Interviewer: The target is a CheY-like chemotaxis protein from Bacteroidota: MQQHVFIIDDDPIFRLMSKKMISNLAVPKLSIIECEDGQIGIEQLSKLRASKDNVVILLDINMPILDGWNFLEELEKQHRFDLQQVTVCMVTSSTDDSDVHKAKKYKLVKKFVHKPLHIDDLKSLLG

The starting design is a 65-residue minibinder: GKEREKRRREEEIIELMEIVRKILQEIIEADLSPDELERDFQKIMKIYYKLKKMLKELKKKEKNQ

How does it sit?

Designer: The structures and binding effects here are all computed predictions, not experimental findings. The binder lays two helices against the target. From helix 1, R21 touches target I13, and I28 meets target L16 and K20. From helix 2, L37, F41 and M45 cover target I13, M17, K20 and M21 between them. Binder E38, Q42 and Y49 follow the target's K115 to I119 stretch, while binder Y48 and K52 engage target D11.

Interviewer: Does L37R/E38Y/K52Y give better affinity than this starting reference?

Designer: No, predicted affinity is far poorer, and no reliable pose emerges. Binder L37 lay against target K20, E38 hydrogen-bonded to the backbone of target I119, and K52 formed a salt bridge with target D11. Arginine may repel K20, and the tyrosines remove potentially useful charges, but the effects can't be separated.

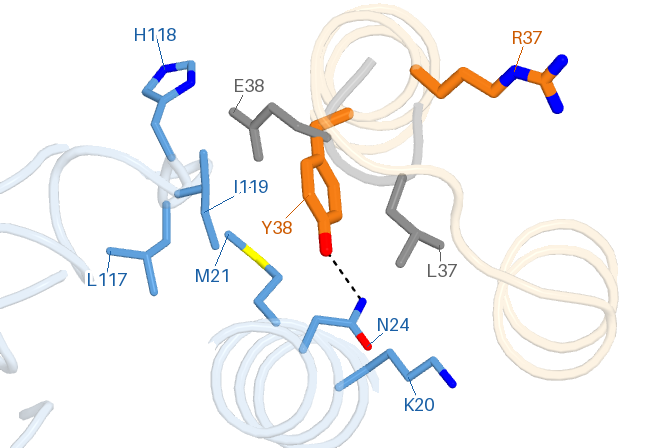
Binder E38Y and L37R near target K20, M21, H118 and I119, with old side chains gray, new ones orange and target residues blue. Each close-up shows one of several predicted models, with close polar atoms joined by dashes; the text follows the consensus of the predictions, so the two can differ.

Interviewer: If the binder carried R21Y/I28V/F41Q, would binding get stronger?

Designer: Yes, much stronger in the prediction, so this becomes the reference. Binder Y21 still touches target I13. V28 keeps target L16 and K20 and adds a backbone hydrogen bond to K20. Q41 gives up the phenylalanine's contact with K20, keeps target M17 and M21, and hydrogen-bonds to the backbone of target L117. Binder L32 and L37 also reach target N24. Glutamine plausibly suits a spot where nonpolar side chains border exposed backbone, though the three mutations share the credit.

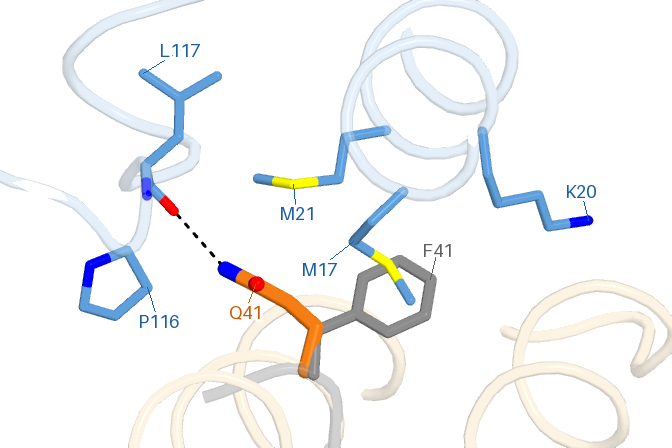
Binder F41Q beside target M17, K20, M21 and L117.

Interviewer: What does Y21R/Y49F/K52E do to affinity?

Designer: It lowers predicted affinity sharply, leaving no dependable pose. Binder position 21, at target I13, returns to arginine, and Y49, against target K115 and P116, loses its hydroxyl. K52E puts an acid where lysine paired with target D11, so repulsion is a reasonable suspect.

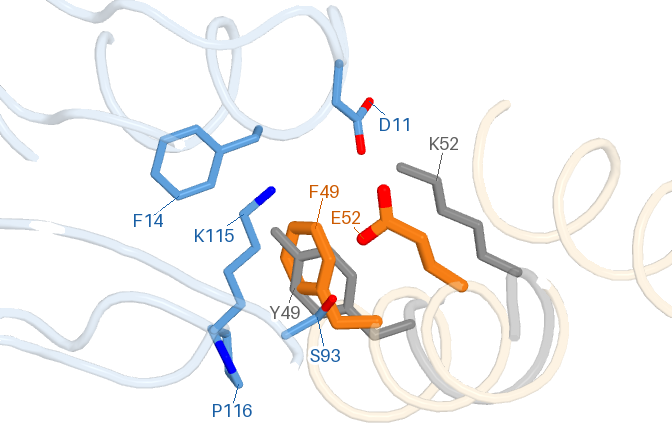
Binder Y49F and K52E near target D11, K115 and P116.

Interviewer: Y48F/K52A: good idea or bad idea for binding?

Designer: Bad idea by the prediction: binding drops steeply and the placement becomes uncertain. Phenylalanine keeps the ring of binder Y48 but lacks the hydroxyl for bonding to target D11, and alanine can't replace K52's salt bridge. Together they probably leave that aspartate without a partner.

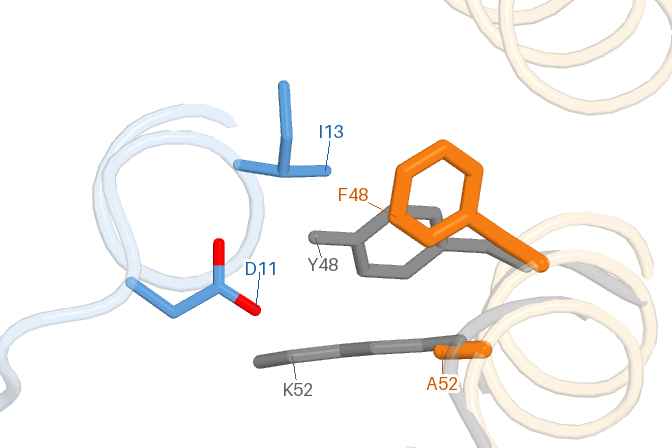
Binder Y48F and K52A near target D11 and I13, with the variant laid onto the earlier design's pose.

Interviewer: Does the K46R/Y48W variant hold on more tightly?

Designer: Seemingly not; its predicted grip is far looser, with no convincing pose. Binder K46 rested on target P116, and arginine keeps its charge. Tryptophan is bulkier than Y48 and places its hydrogen-bond donor differently, so it may fit poorly between target D11 and I13.

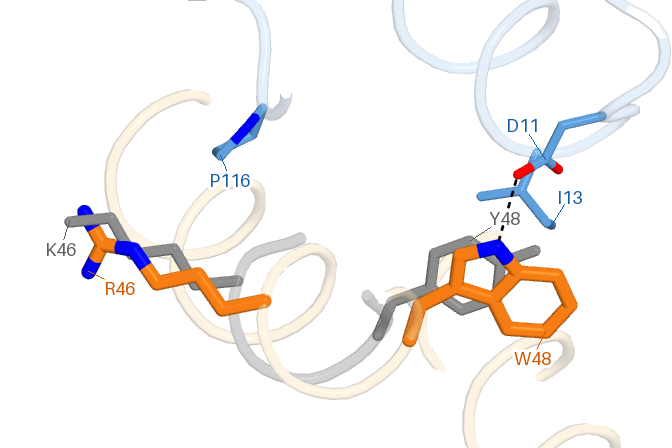
Binder Y48W and K46R near target D11, I13 and P116.

Interviewer: Does E38L/Y48R/Y49E improve on the reference's affinity?

Designer: No, computed affinity is much poorer, and the binder has no settled position. Leucine can't make binder E38's hydrogen bonds to target H118 and the I119 backbone. Charged side chains also replace the binder's rings against target D11, I13, K115 and P116. They could in principle pair with D11 and K115, but that evidently doesn't rescue the combination.

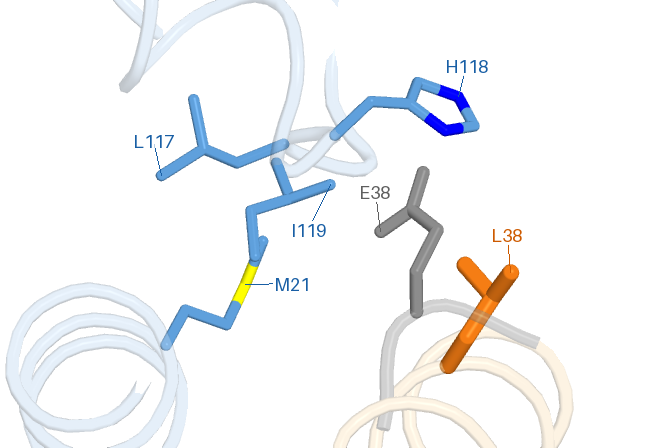
Binder E38L near target L117, H118 and I119.

Interviewer: With A30G/L37I/Y48D, would binding strengthen?

Designer: No, it is predicted to weaken greatly, with no trustworthy pose. Glycine may loosen the binder loop where A30 makes a backbone hydrogen bond to target K20. Isoleucine reshapes the binder side chain lying on target K20, M21 and N24. Y48D probably sets an acid against target D11.

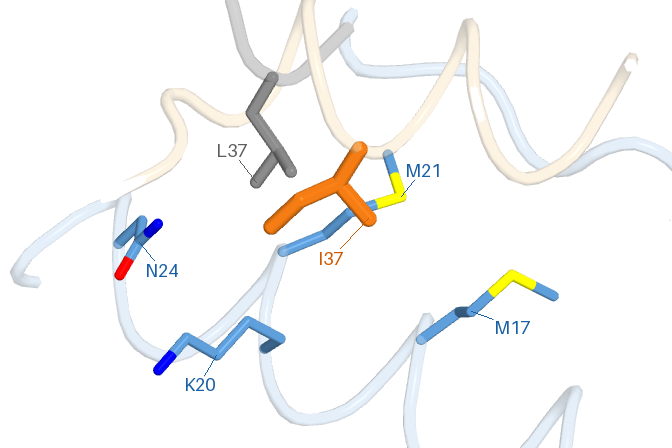
Binder L37I near target M17, K20, M21 and N24.

Interviewer: How does I27R/Y48K affect affinity?

Designer: Predicted affinity falls a long way. Binder K48 does form a salt bridge with target D11, but it lacks the tyrosine's contact with target I13. Binder I27 grazed target M17 and K20, whereas R27 makes no lasting contact. The pose shifts, and binder L32 and L37 lose target N24. A new salt bridge doesn't guarantee a better interface.

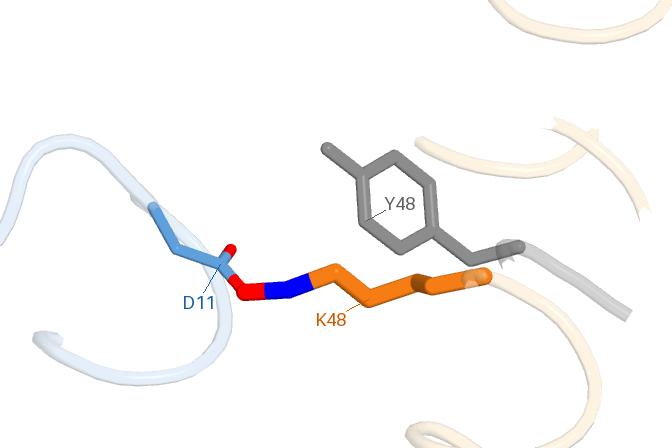
Binder Y48K beside target D11, with the old binder laid onto the new pose.

Interviewer: Is Y21G/Y49W a good or a bad idea?

Designer: A bad one, with a large predicted drop and no reliable pose. Glycine removes the binder side chain touching target I13 and may destabilize helix 1. Tryptophan may crowd target K115 and P116, where binder Y49 lay. Either could be responsible.

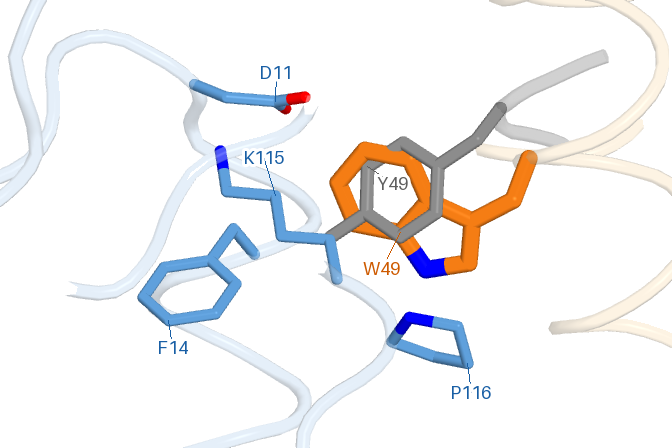
Binder Y49W near target F14, K115 and P116.

Interviewer: Does L37F/Q41G/Q42F grip the target more tightly?

Designer: Seemingly not; the modelled grip loosens. Binder F37 gains target M17 and gives up N24. G41 hardly reaches M17, and F42 rests on target P116 and H118. The glutamines' hydrogen bonds to the target's L117 backbone and H118 are gone, which may outweigh the added packing.

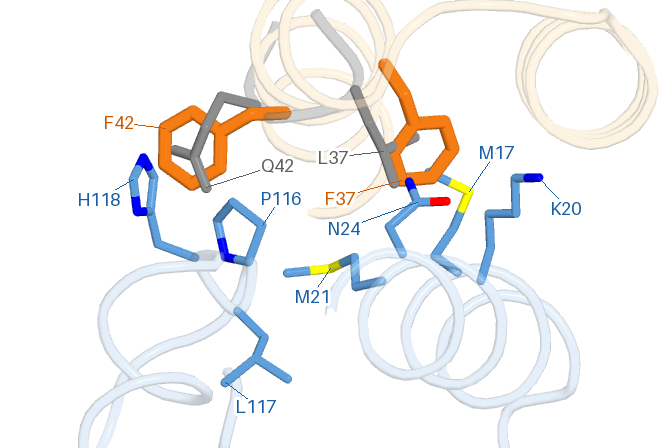
Binder L37F and Q42F near target M17, K20, M21, P116 and H118.

Interviewer: Does L24Y/E38R/Q42E give better affinity?

Designer: No, far poorer predicted affinity, without a credible pose. Binder L24 only brushed target I13 and M17, and tyrosine needs more room. E38R reverses the charge facing target H118 and I119. Q42E removes the amide's hydrogen-bond donor, which may matter beside the target's L117 backbone.

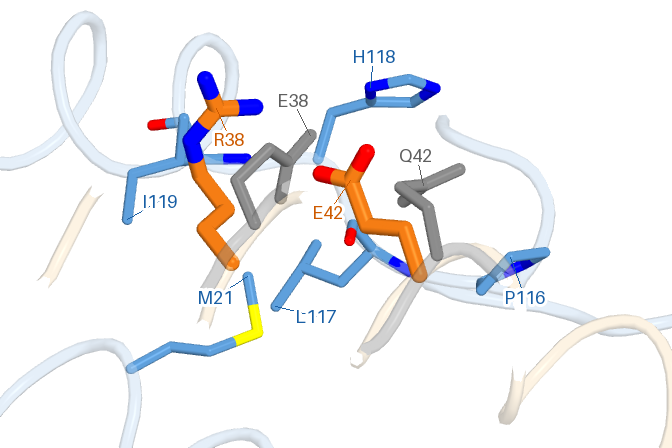
Binder E38R and Q42E near target L117, H118 and I119, with the variant laid onto the earlier design's pose.

Interviewer: Would V28L/A30K/E38K make binding stronger?

Designer: No, it is expected to weaken severely, and the pose is unresolved. Leucine adds bulk where binder V28 meets target L16 and K20, and A30K brings positive charge near that same lysine. E38K removes the binder carboxylate that accepted a hydrogen bond from the target's I119 backbone. Any of these could contribute.

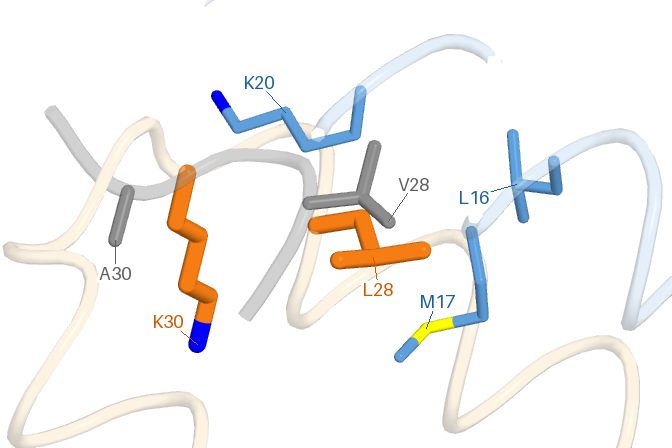
Binder V28L and A30K near target L16, M17 and K20.

Interviewer: What does Y21A/L37F do to affinity?

Designer: It raises predicted affinity, and this is the new reference. Binder A21 still touches target I13, and F37 trades target N24 for M17 while keeping K20 and M21. Binder L24, I27 and V28 now settle on M17 too. That packing seems to outweigh lost hydrogen bonds to target K20, N24 and H118. L37F also appeared in a weaker variant, which lacked both glutamines and kept Y21, so its context appears to matter.

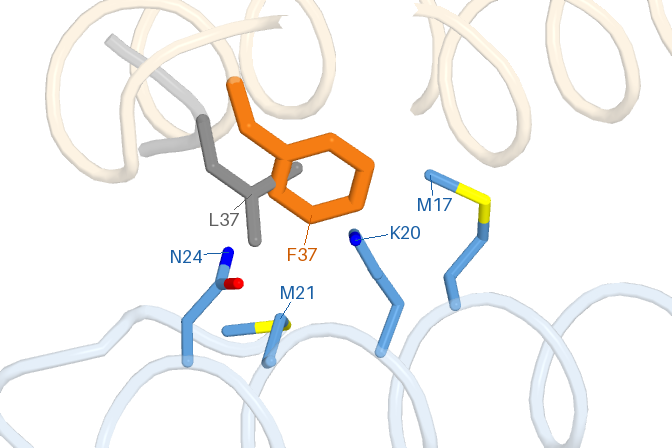
Binder L37F near target M17, K20, M21 and N24.

Interviewer: L24Q/D31N: good or bad for binding?

Designer: Bad; predicted binding drops a lot. Binder L24 lay on target M17, but Q24 touches target I13 instead, and binder I27, V28 and F37 lose M17 as well. Binder position 31 has no stable contact before or after. The polar glutamine may disrupt the nonpolar cluster around the methionine.

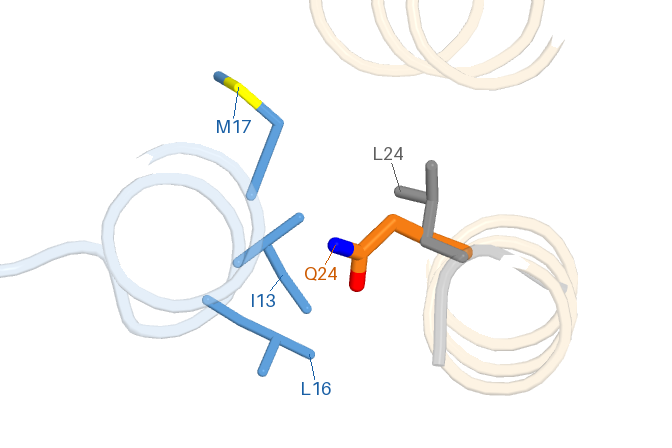
Binder L24Q near target I13, L16 and M17.

Interviewer: Does the L24Q/K53R variant hold on more tightly?

Designer: Seemingly not; its computed grip weakens. Here binder Q24 stays on target M17, yet I27 and V28 lose it, and binder A21 leaves target I13. Neither lysine nor arginine at binder position 53 holds a target contact, so suspicion again falls on the glutamine.

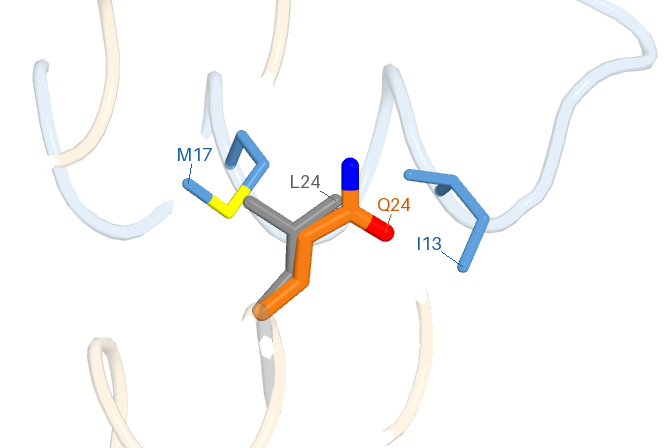
Binder L24Q beside target I13 and M17.

Interviewer: Does K6I/I27L give better affinity than the reference?

Designer: Yes, better predicted affinity, and both mutations carry forward. Binder position 6 has no steady target contact either way, and L27 only skims target M17, where I27 packed. Binder Q41 gains M17, while F37 loses target M21. These contacts don't really explain the gain.

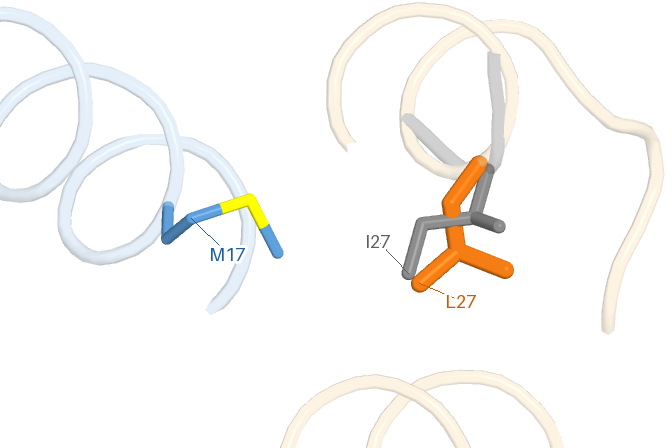
Binder I27L beside target M17.

Interviewer: If the binder carried P34H/F37M, would binding get stronger?

Designer: No, it would be much weaker, as modelled. Binder P34 touched target N24, and F37 covered target M17 and K20, but neither replacement keeps a steady contact. Binder E38 also loses target I119, and Q41 loses target M21. A new salt bridge from binder D31 to target K20 doesn't compensate. The rigid proline and broad ring may help seat this end of helix 2.

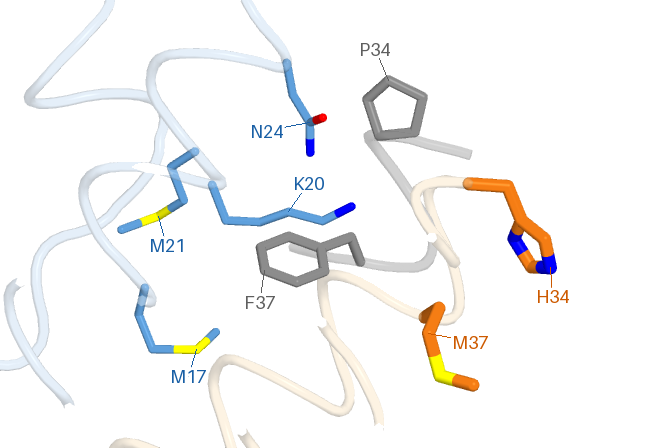
Binder F37M and P34H near target M17, K20, M21 and N24.

Interviewer: What happens to affinity with E11K/L24Q?

Designer: It is predicted to fall. Binder position 11 makes no lasting target contact with either charge. Binder Q24 remains on target M17, but V28 and Q41 lose it, and binder A21 loses target I13. L24Q never appears alone, yet each variant carrying it thins the packing on M17.

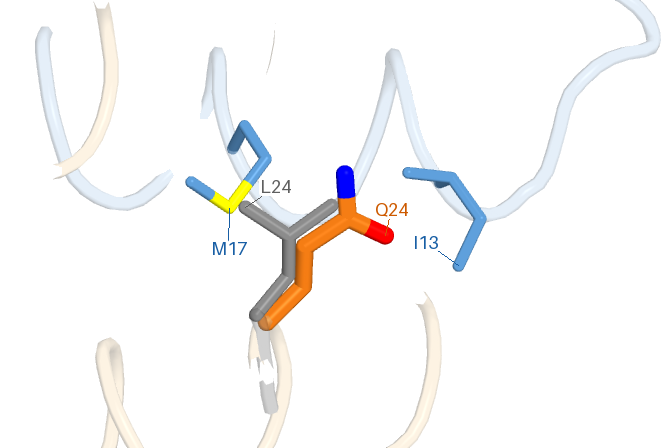
Binder L24Q near target I13 and M17.

Interviewer: Which design is best overall?

Designer: The one carrying K6I/R21A/I27L/I28V/L37F/F41Q relative to the start. It has a confidently modelled interface and far better predicted binding: GKEREIRRREEEIIELMEIVAKILQELVEADLSPDEFERDQQKIMKIYYKLKKMLKELKKKEKNQ

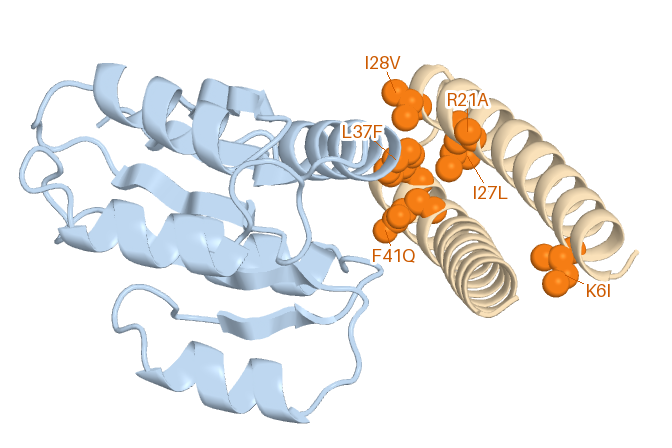
The whole final complex, with the target pale blue, the binder pale orange and side chains that differ from the start as orange spheres.

Interviewer: So what does this target want from a binder?

Designer: The predictions favor nonpolar cover for target I13, L16 and M17, supplied by binder A21, L24, V28, F37 and M45, with P34 against target N24. Along the target's L117 to I119 stretch, they favor hydrogen-bonding side chains: binder E38, Q41 and Q42. At target D11 they favor binder Y48's ring and hydroxyl together with K52's positive charge, while binder K46 and Y49 rest on target P116.

They disfavor glutamine at binder position 24, acids facing target D11, and replacing binder E38, Y48, Y49 or K52. Since every variant combines mutations, these are patterns rather than isolated effects. The common theme is to keep the packing around target M17 along with the polar contacts on either side of it.